# Reading a designed interface on eukaryotic translation initiation factor 1

The target is human eukaryotic translation initiation factor 1, or possibly one domain of it.

Target sequence: MSAIQNLHSFDPFADASKGDDLLPAGTEDYIHIRIQQRNGRKTLTTVQGIADDYDKKKLVKAFKKKFACNGTVIEHPEYGEVIQLQGDQRKNICQFLIEIGLAKDDQLKVHGF

Starting binder: PSYMDRLRRVLTDEEIEMLVDVMDMLPPDIERRLARDVYDMVDGRDPRRSRRARRNLADQFRNMDDDYQRIFRRLAQ

Every structure and every effect on binding described here comes from a structure prediction model, not from a laboratory test.

## Helix 2 and the start of helix 5

Is the p.Glu17Asp, p.Asn63Asp, p.Tyr68Leu mutant predicted to strengthen or weaken binding to the target? Predicted to weaken it, by a wide margin, so the starting design remains the template. There, the binder's Tyr68, on helix 5, lies against the target's Gly71 and Thr72. Glu17, on helix 2, and Asn63, in a loop, make only slight contact. The model finds no dependable placement for the mutant, so its new contacts can't be read. Leucine is smaller than tyrosine and may cover the Gly71 and Thr72 surface less well, but the three edits came together and none can be singled out.

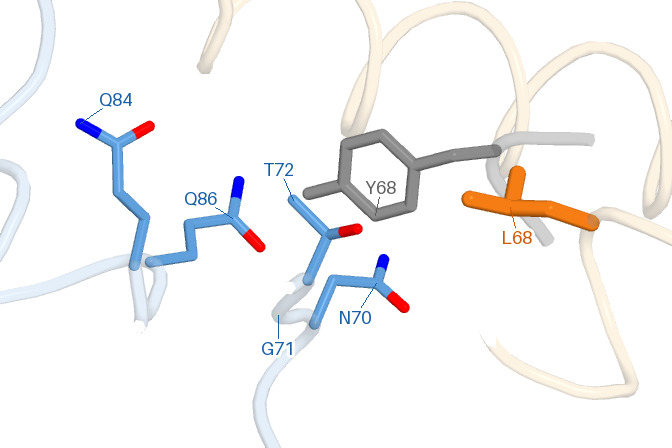
Close-up of p.Tyr68Leu near target residues Asn70, Gly71, Thr72, Gln84 and Gln86, with the old side chain in gray, the new one in orange and the target's residues in blue. The close-ups each come from a single predicted structure, whose polar contacts are dashed; a bond that most other predictions lack is treated as absent in the text.

In terms of binding, is the p.Glu14Met, p.Asp21Gly, p.Ala35Ser mutant an improvement or a regression over the template? A regression, and a large one by prediction; the template stays put. In it, Glu14 hydrogen-bonds to the target's Asn70. Asp21, further along helix 2, forms salt bridges with Arg38 and Arg41, touches Leu44, bonds to Gln86, and uses its backbone to bond to Gln84. Ala35, on helix 3, has no steady contact with the target. The mutant's pose is too uncertain to interpret. Glycine has no side chain and so no charge to offer the arginines, which probably hurts, though the other two edits may contribute.

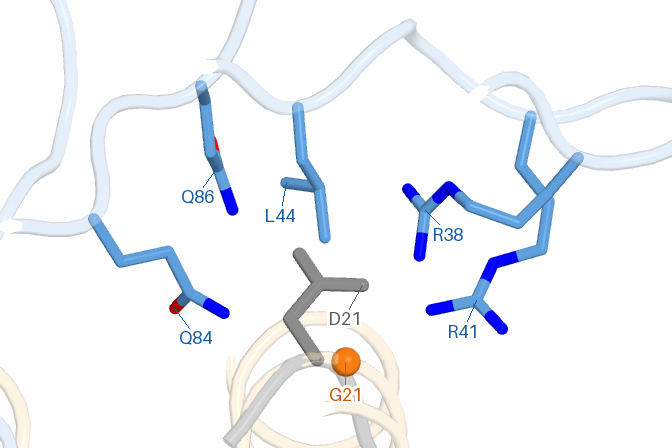
Close-up of p.Asp21Gly, laid onto the earlier design's pose, near target residues Arg38, Arg41, Leu44, Gln84 and Gln86.

Is the binding of the binder to the target lower or higher after p.Asp21Lys, p.Leu26His and p.Asn63Ser? Lower, and far lower, according to the model, so the template is unchanged. Asp21 is the same residue that pairs with Arg38 and Arg41. Leu26, in the loop after helix 2, only brushes Ile74 and Glu75, and Asn63 only brushes Lys57 and Val73. Again there is no reliable pose to compare. Lysine replaces a negative charge with a positive one beside two arginines, so repulsion is a likely part of the trouble. The trio leaves the shares unresolved.

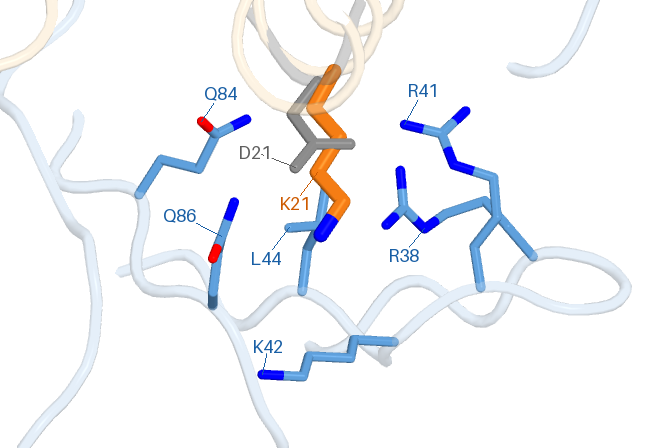
Close-up of p.Asp21Lys, laid onto the earlier design's pose, near target residues Arg38, Arg41, Lys42, Leu44, Gln84 and Gln86.

Tighter or looser binding after p.Val22Leu? Looser, the model predicts, and by a lot; the template carries on as before. This edit stands alone, so the effect belongs to it. Val22, on helix 2, sits against the target's Ile74. Leucine is just as greasy but larger, and the model no longer places the binder with confidence. The likeliest reading is that there is little room for extra bulk here.

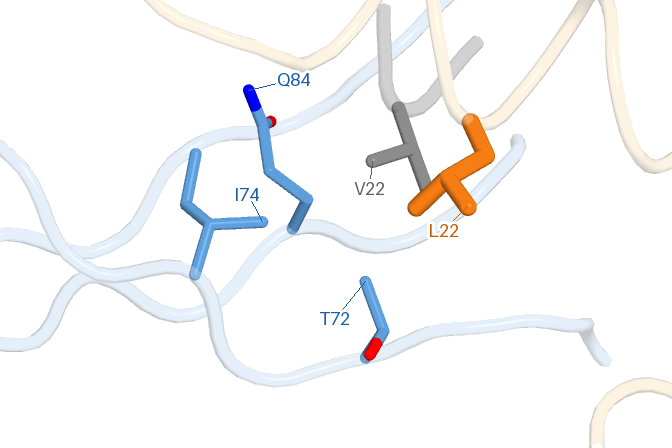
Close-up of p.Val22Leu near target residues Thr72, Ile74 and Gln84.

## The turn from helix 2 into helix 3

Is the p.Asp24His, p.Met25Phe, p.Asn63Lys mutant predicted to strengthen or weaken binding to the target? Predicted to strengthen it, so all three edits enter the template. Asp24, near the end of helix 2, gives up salt bridges with Arg38 and Arg41; His24 rests against Arg38 instead. Met25 touches Phe13, Ile74, Val82 and Gln84, whereas Phe25 covers Thr46, Ile74, His76 and Val82. Lys63 still only grazes Lys57. Nearby, Leu26 now lies on Ile74 and His76, while Asp21 loses its bond to Gln86. A broad aromatic ring plausibly suits this largely nonpolar patch, but the gain belongs to the trio.

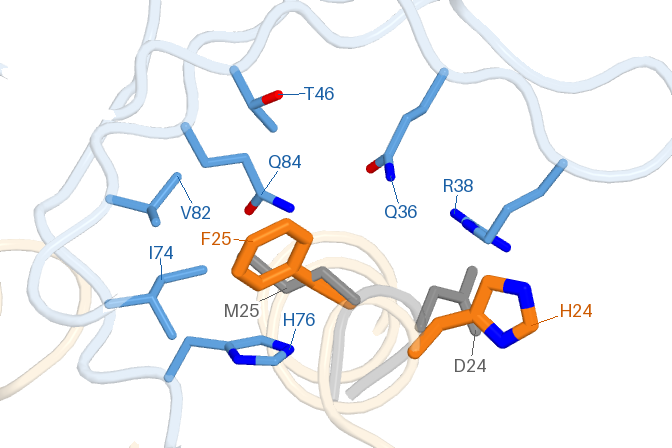
Close-up of p.Met25Phe and p.Asp24His near target residues Gln36, Arg38, Thr46, Ile74, His76, Val82 and Gln84.

In terms of binding, is the p.Gln69Arg mutant an improvement or a regression over the template? A regression, predicted to be severe, and the edit is dropped. Gln69, on helix 5, is neutral and has only a light contact with the target's Lys57. With arginine there, the model can't settle the complex. Since this is a single edit, the loss is its own, and the simplest inference is that a second positive charge is unwelcome near Lys57.

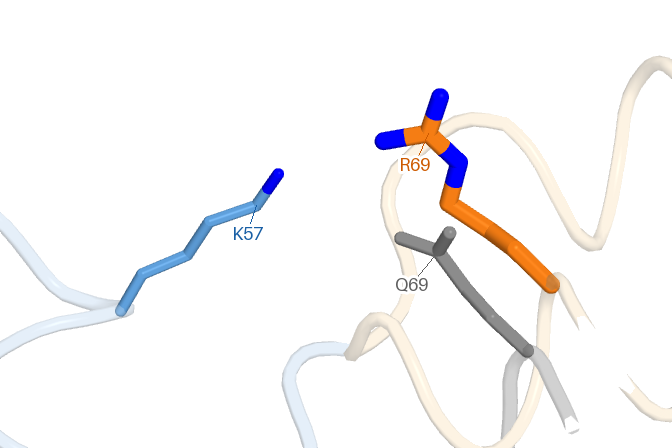
Close-up of p.Gln69Arg near target residue Lys57.

Is the binding of the binder to the target lower or higher after p.Met18His, p.Leu26Ser and p.Met64Asp? Much lower, on the model's estimate, and the template holds. Met18, on helix 2, lightly touches Asn70 and Gln86. Leu26 rests on Ile74 and His76. Met64, in the loop before helix 5, brushes Lys57, Thr72, Val73 and Ile74. No trustworthy pose shows what replaces these contacts. All three edits swap a nonpolar side chain for a polar or charged one, which may cost greasy contact, but which swap matters most is unknown.

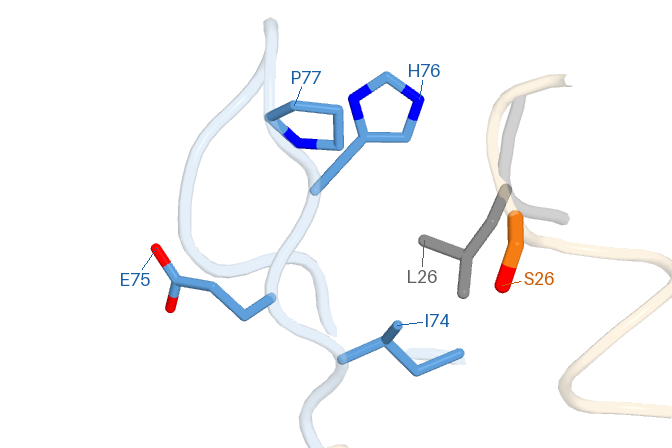
Close-up of p.Leu26Ser, laid onto the earlier design's pose, near target residues Ile74, Glu75, His76 and Pro77.

Tighter or looser binding after p.Ile30Val, p.Glu31Ser and p.Arg32Met? Tighter, by prediction, and these three edits join the template. On helix 3, Val30 keeps the contact with the target's Pro77 that Ile30 had. Positions 31 and 32 have no steady contact with the target before or after. The changes appear on helix 2 instead: Val20 now touches Arg38, and Asp21 gains packing and a salt bridge with Lys42, while Leu26 loses His76. The contacts don't show how the edits bring this about, and the three can't be separated.

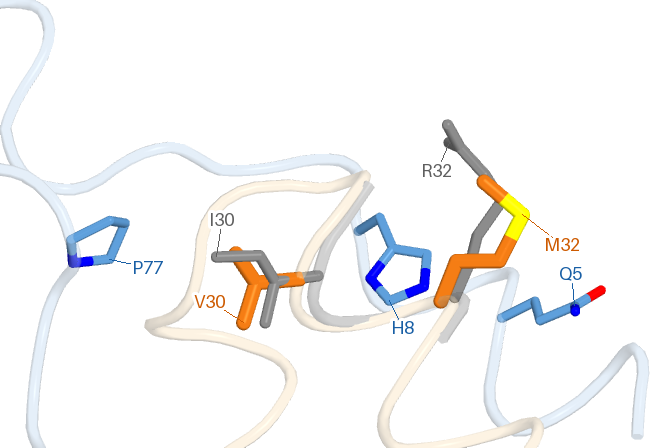
Close-up of p.Ile30Val and p.Arg32Met, with the old binder laid onto the new pose, near target residues Gln5, His8 and Pro77.

## Glu17 and the neighboring helix 3

Is the p.Glu17Gln mutant predicted to strengthen or weaken binding to the target? Predicted to weaken it, strongly, so Glu17 stays in the template. In the current template, Glu17 forms salt bridges with the target's Arg38 and Lys42. Gln17 turns to Arg41, with a hydrogen bond and some packing. Around it, Val20 loses Arg38, and Asp21 loses both its packing and its salt bridge with Lys42. Glutamine is nearly the same size as glutamate but uncharged, so the missing negative charge is the probable cause.

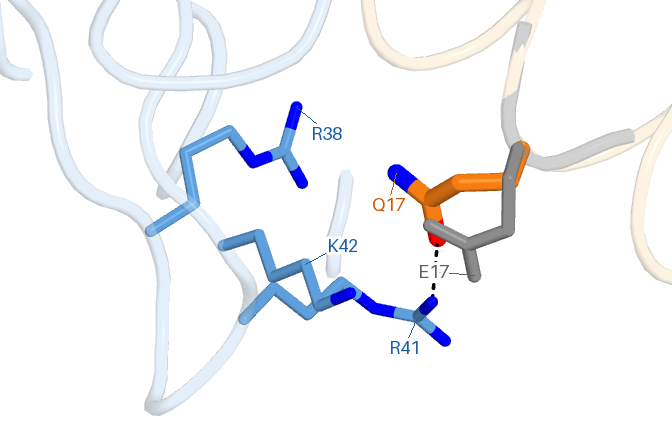
Close-up of p.Glu17Gln near target residues Arg38, Arg41 and Lys42.

In terms of binding, is the p.Glu17Asn, p.Phe25Trp, p.Tyr39Ala mutant an improvement or a regression over the template? A regression, again a large one in the model's view, and nothing is carried forward. Asn17 removes the charge that pairs with Arg38 and Lys42. Trp25 puts a bigger ring where Phe25 meets Thr46, Ile74, His76 and Val82. Tyr39, on helix 3, has no steady contact with the target. The mutant's pose is unclear. Loss of charge at 17 is a reasonable suspect, but this combination can't say whether tryptophan is tolerable by itself.

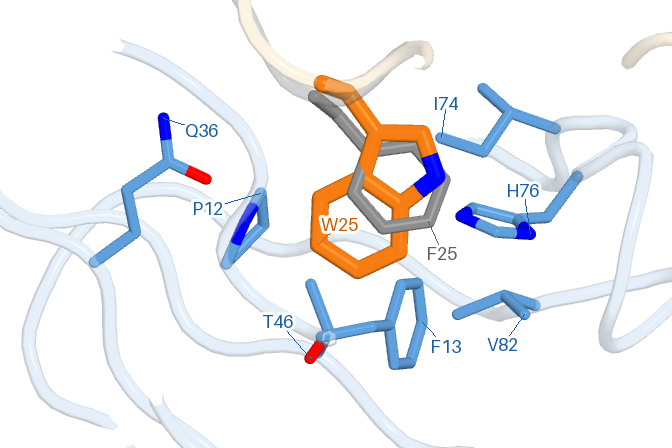
Close-up of p.Phe25Trp near target residues Pro12, Phe13, Gln36, Thr46, Ile74, His76 and Val82.

Is the binding of the binder to the target lower or higher after p.His24Asp, p.Ser31Gln and p.Tyr39Phe? Lower, with a large predicted drop, and the template keeps its residues. His24 lies against the target's Gln36 and Arg38; positions 31 and 39 have no steady contact with it. The model gives no firm pose for the mutant. Asp24 is what the starting design carried, so aspartate isn't ruled out in every setting. Here it gives up the histidine ring, which may matter, but the companion edits blur the picture.

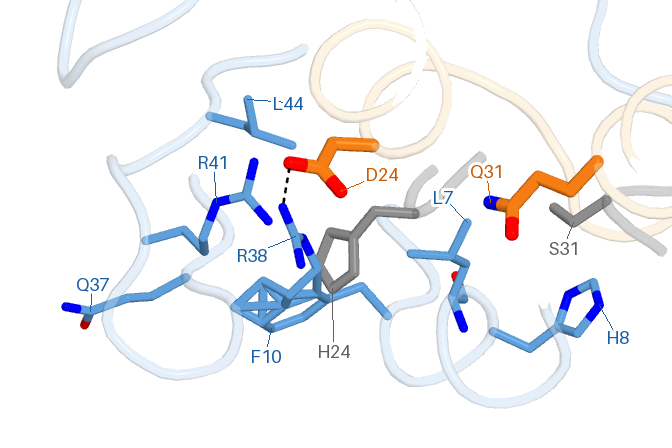
Close-up of p.His24Asp and p.Ser31Gln near target residues Leu7, His8, Phe10, Gln37, Arg38, Arg41 and Leu44.

Tighter or looser binding after p.Glu17Tyr, p.Ser31Gly and p.Ala35Tyr? Looser, and markedly so by prediction; the template is kept. Glu17 is the partner of Arg38 and Lys42, while Ser31 and Ala35 have no steady contact with the target. No confident arrangement emerges for the mutant. Tyrosine brings an aromatic ring but no negative charge, which fits poorly with two basic partners. Even so, the helix 3 edits could share the blame.

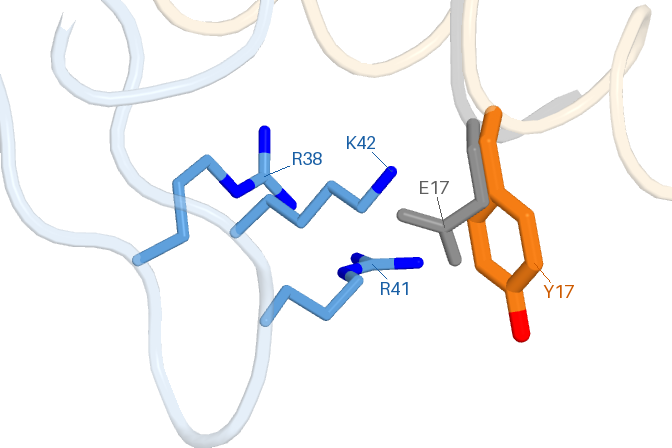
Close-up of p.Glu17Tyr near target residues Arg38, Arg41 and Lys42.

Is the p.Glu17Phe mutant predicted to strengthen or weaken binding to the target? Predicted to weaken it, by a large amount, so glutamate remains. Alone this time, the edit trades the salt bridges with Arg38 and Lys42 for packing against Arg41. Asp21 picks up contact with Arg38 but loses its packing and salt bridge with Lys42, and Val20 lets go of Arg38. An uncharged ring probably can't make up for the lost charge pairing.

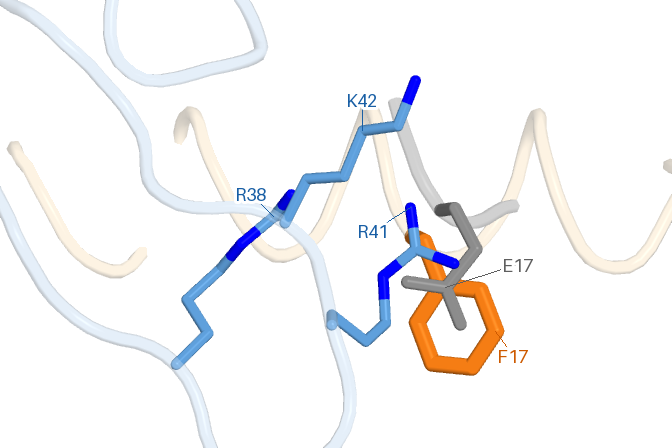
Close-up of p.Glu17Phe near target residues Arg38, Arg41 and Lys42.

In terms of binding, is the p.Tyr39Met mutant an improvement or a regression over the template? A regression, and a steep one as modelled; Tyr39 stays. This single edit sits on helix 3, where the tyrosine has no steady contact with the target. The mutant loses a confident pose all the same. The contacts don't explain why. The useful point is that a residue away from the interface can still matter to the prediction.

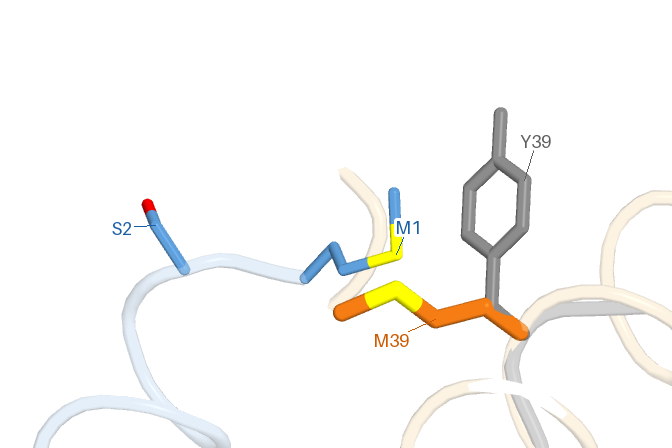
Close-up of p.Tyr39Met, laid onto the earlier design's pose, near target residues Met1 and Ser2.

## Helix 2 beside Arg38

Is the binding of the binder to the target lower or higher after p.His24Asn? Lower, the model expects, though the drop is less drastic than many others here; the template keeps His24. The histidine lies on the target's Gln36 and Arg38, whereas Asn24 only skims Arg38. Asp21 also loses its packing on Lys42. Asparagine is polar but smaller and has no ring, so reduced coverage is the likely reason.

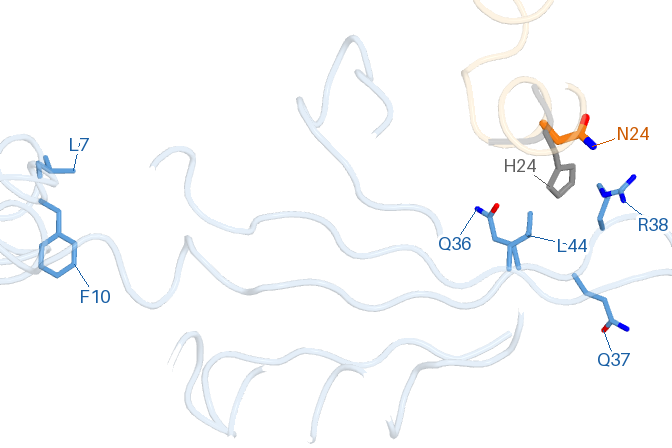
Close-up of p.His24Asn near target residues Leu7, Phe10, Gln36, Gln37, Arg38 and Leu44.

Tighter or looser binding after p.Val20Leu? Tighter, by prediction, and Leu20 enters the template. Oddly, position 20 itself touches the target less: Val20 packs against Arg38, while Leu20 barely reaches it. What appears is a hydrogen bond from the side chain of His24 to the backbone of the target's Gln37. That bond may account for some of the gain, but the contacts don't show how leucine favors it.

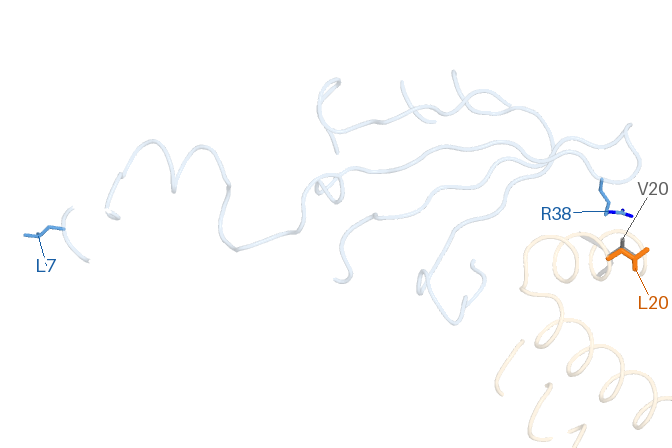
Close-up of p.Val20Leu near target residues Leu7 and Arg38.

Is the p.Glu17Lys, p.Phe25Leu, p.Tyr68His mutant predicted to strengthen or weaken binding to the target? Predicted to weaken it, heavily, and the template stands. Glu17 pairs with Arg38, Phe25 covers Thr46, Ile74, His76 and Val82, and Tyr68 lies on Gly71 and Thr72. The model offers no dependable pose for the replacements. Lysine reverses the charge facing Arg38, a probable source of repulsion, while the other two side chains are smaller than those they replace. The three effects can't be told apart.

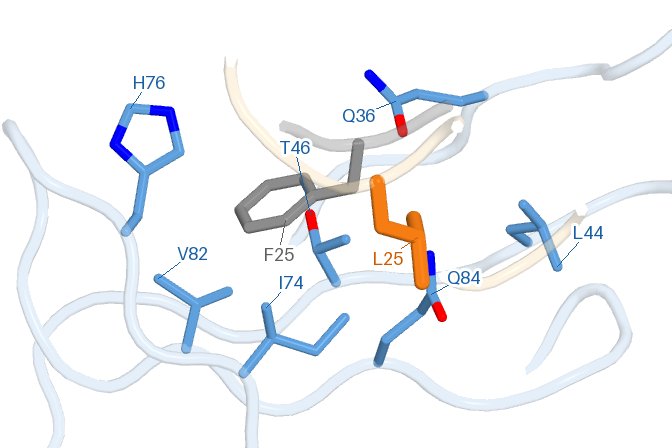
Close-up of p.Phe25Leu, laid onto the earlier design's pose, near target residues Gln36, Leu44, Thr46, Ile74, His76, Val82 and Gln84.

The template now stands as the best design overall, predicted to bind far better than the start. It carries p.Val20Leu, p.Asp24His, p.Met25Phe, p.Ile30Val, p.Glu31Ser, p.Arg32Met and p.Asn63Lys.

Final binder: PSYMDRLRRVLTDEEIEMLLDVMHFLPPDVSMRLARDVYDMVDGRDPRRSRRARRNLADQFRKMDDDYQRIFRRLAQ

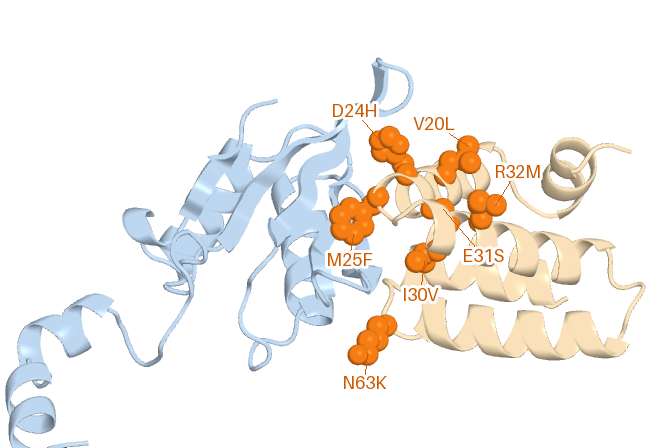
The whole final complex, with the target in pale blue, the binder in pale orange and the side chains that differ from the start as orange spheres.

## What this target wants from a binder

The predictions favor negative charge on helix 2 facing the target's Arg38 and Lys42. Glu17 is the best-supported case: glutamine and phenylalanine each fail alone, and asparagine, tyrosine and lysine fail in company. Aspartate there was tried only with other edits, so it stays open. Asp21 looks similar, though glycine and lysine were never tested alone.

Around Ile74, the predictions favor nonpolar side chains of the right size. Val22 should not grow to leucine. Phe25 arrived in a successful trio, and Leu26 is best kept nonpolar, but the evidence for both comes from combined edits. Pro27 and Val30 supply further nonpolar contact at Pro77.

At position 24, histidine is favored over asparagine, and over aspartate with less certainty. At position 20, leucine is favored over valine. Tyr68 seems worth keeping against Gly71 and Thr72, since leucine and histidine both appear in failed combinations.

Near the target's lysines, avoid adding positive charge at position 69. Asp65 and Asp67 pair with Lys64 in the final model, and Lys63 pairs with Glu81, though no edit isolates any of these three. Finally, leave Tyr39 alone: it has no steady contact with the target, yet changing it to methionine is predicted to be costly.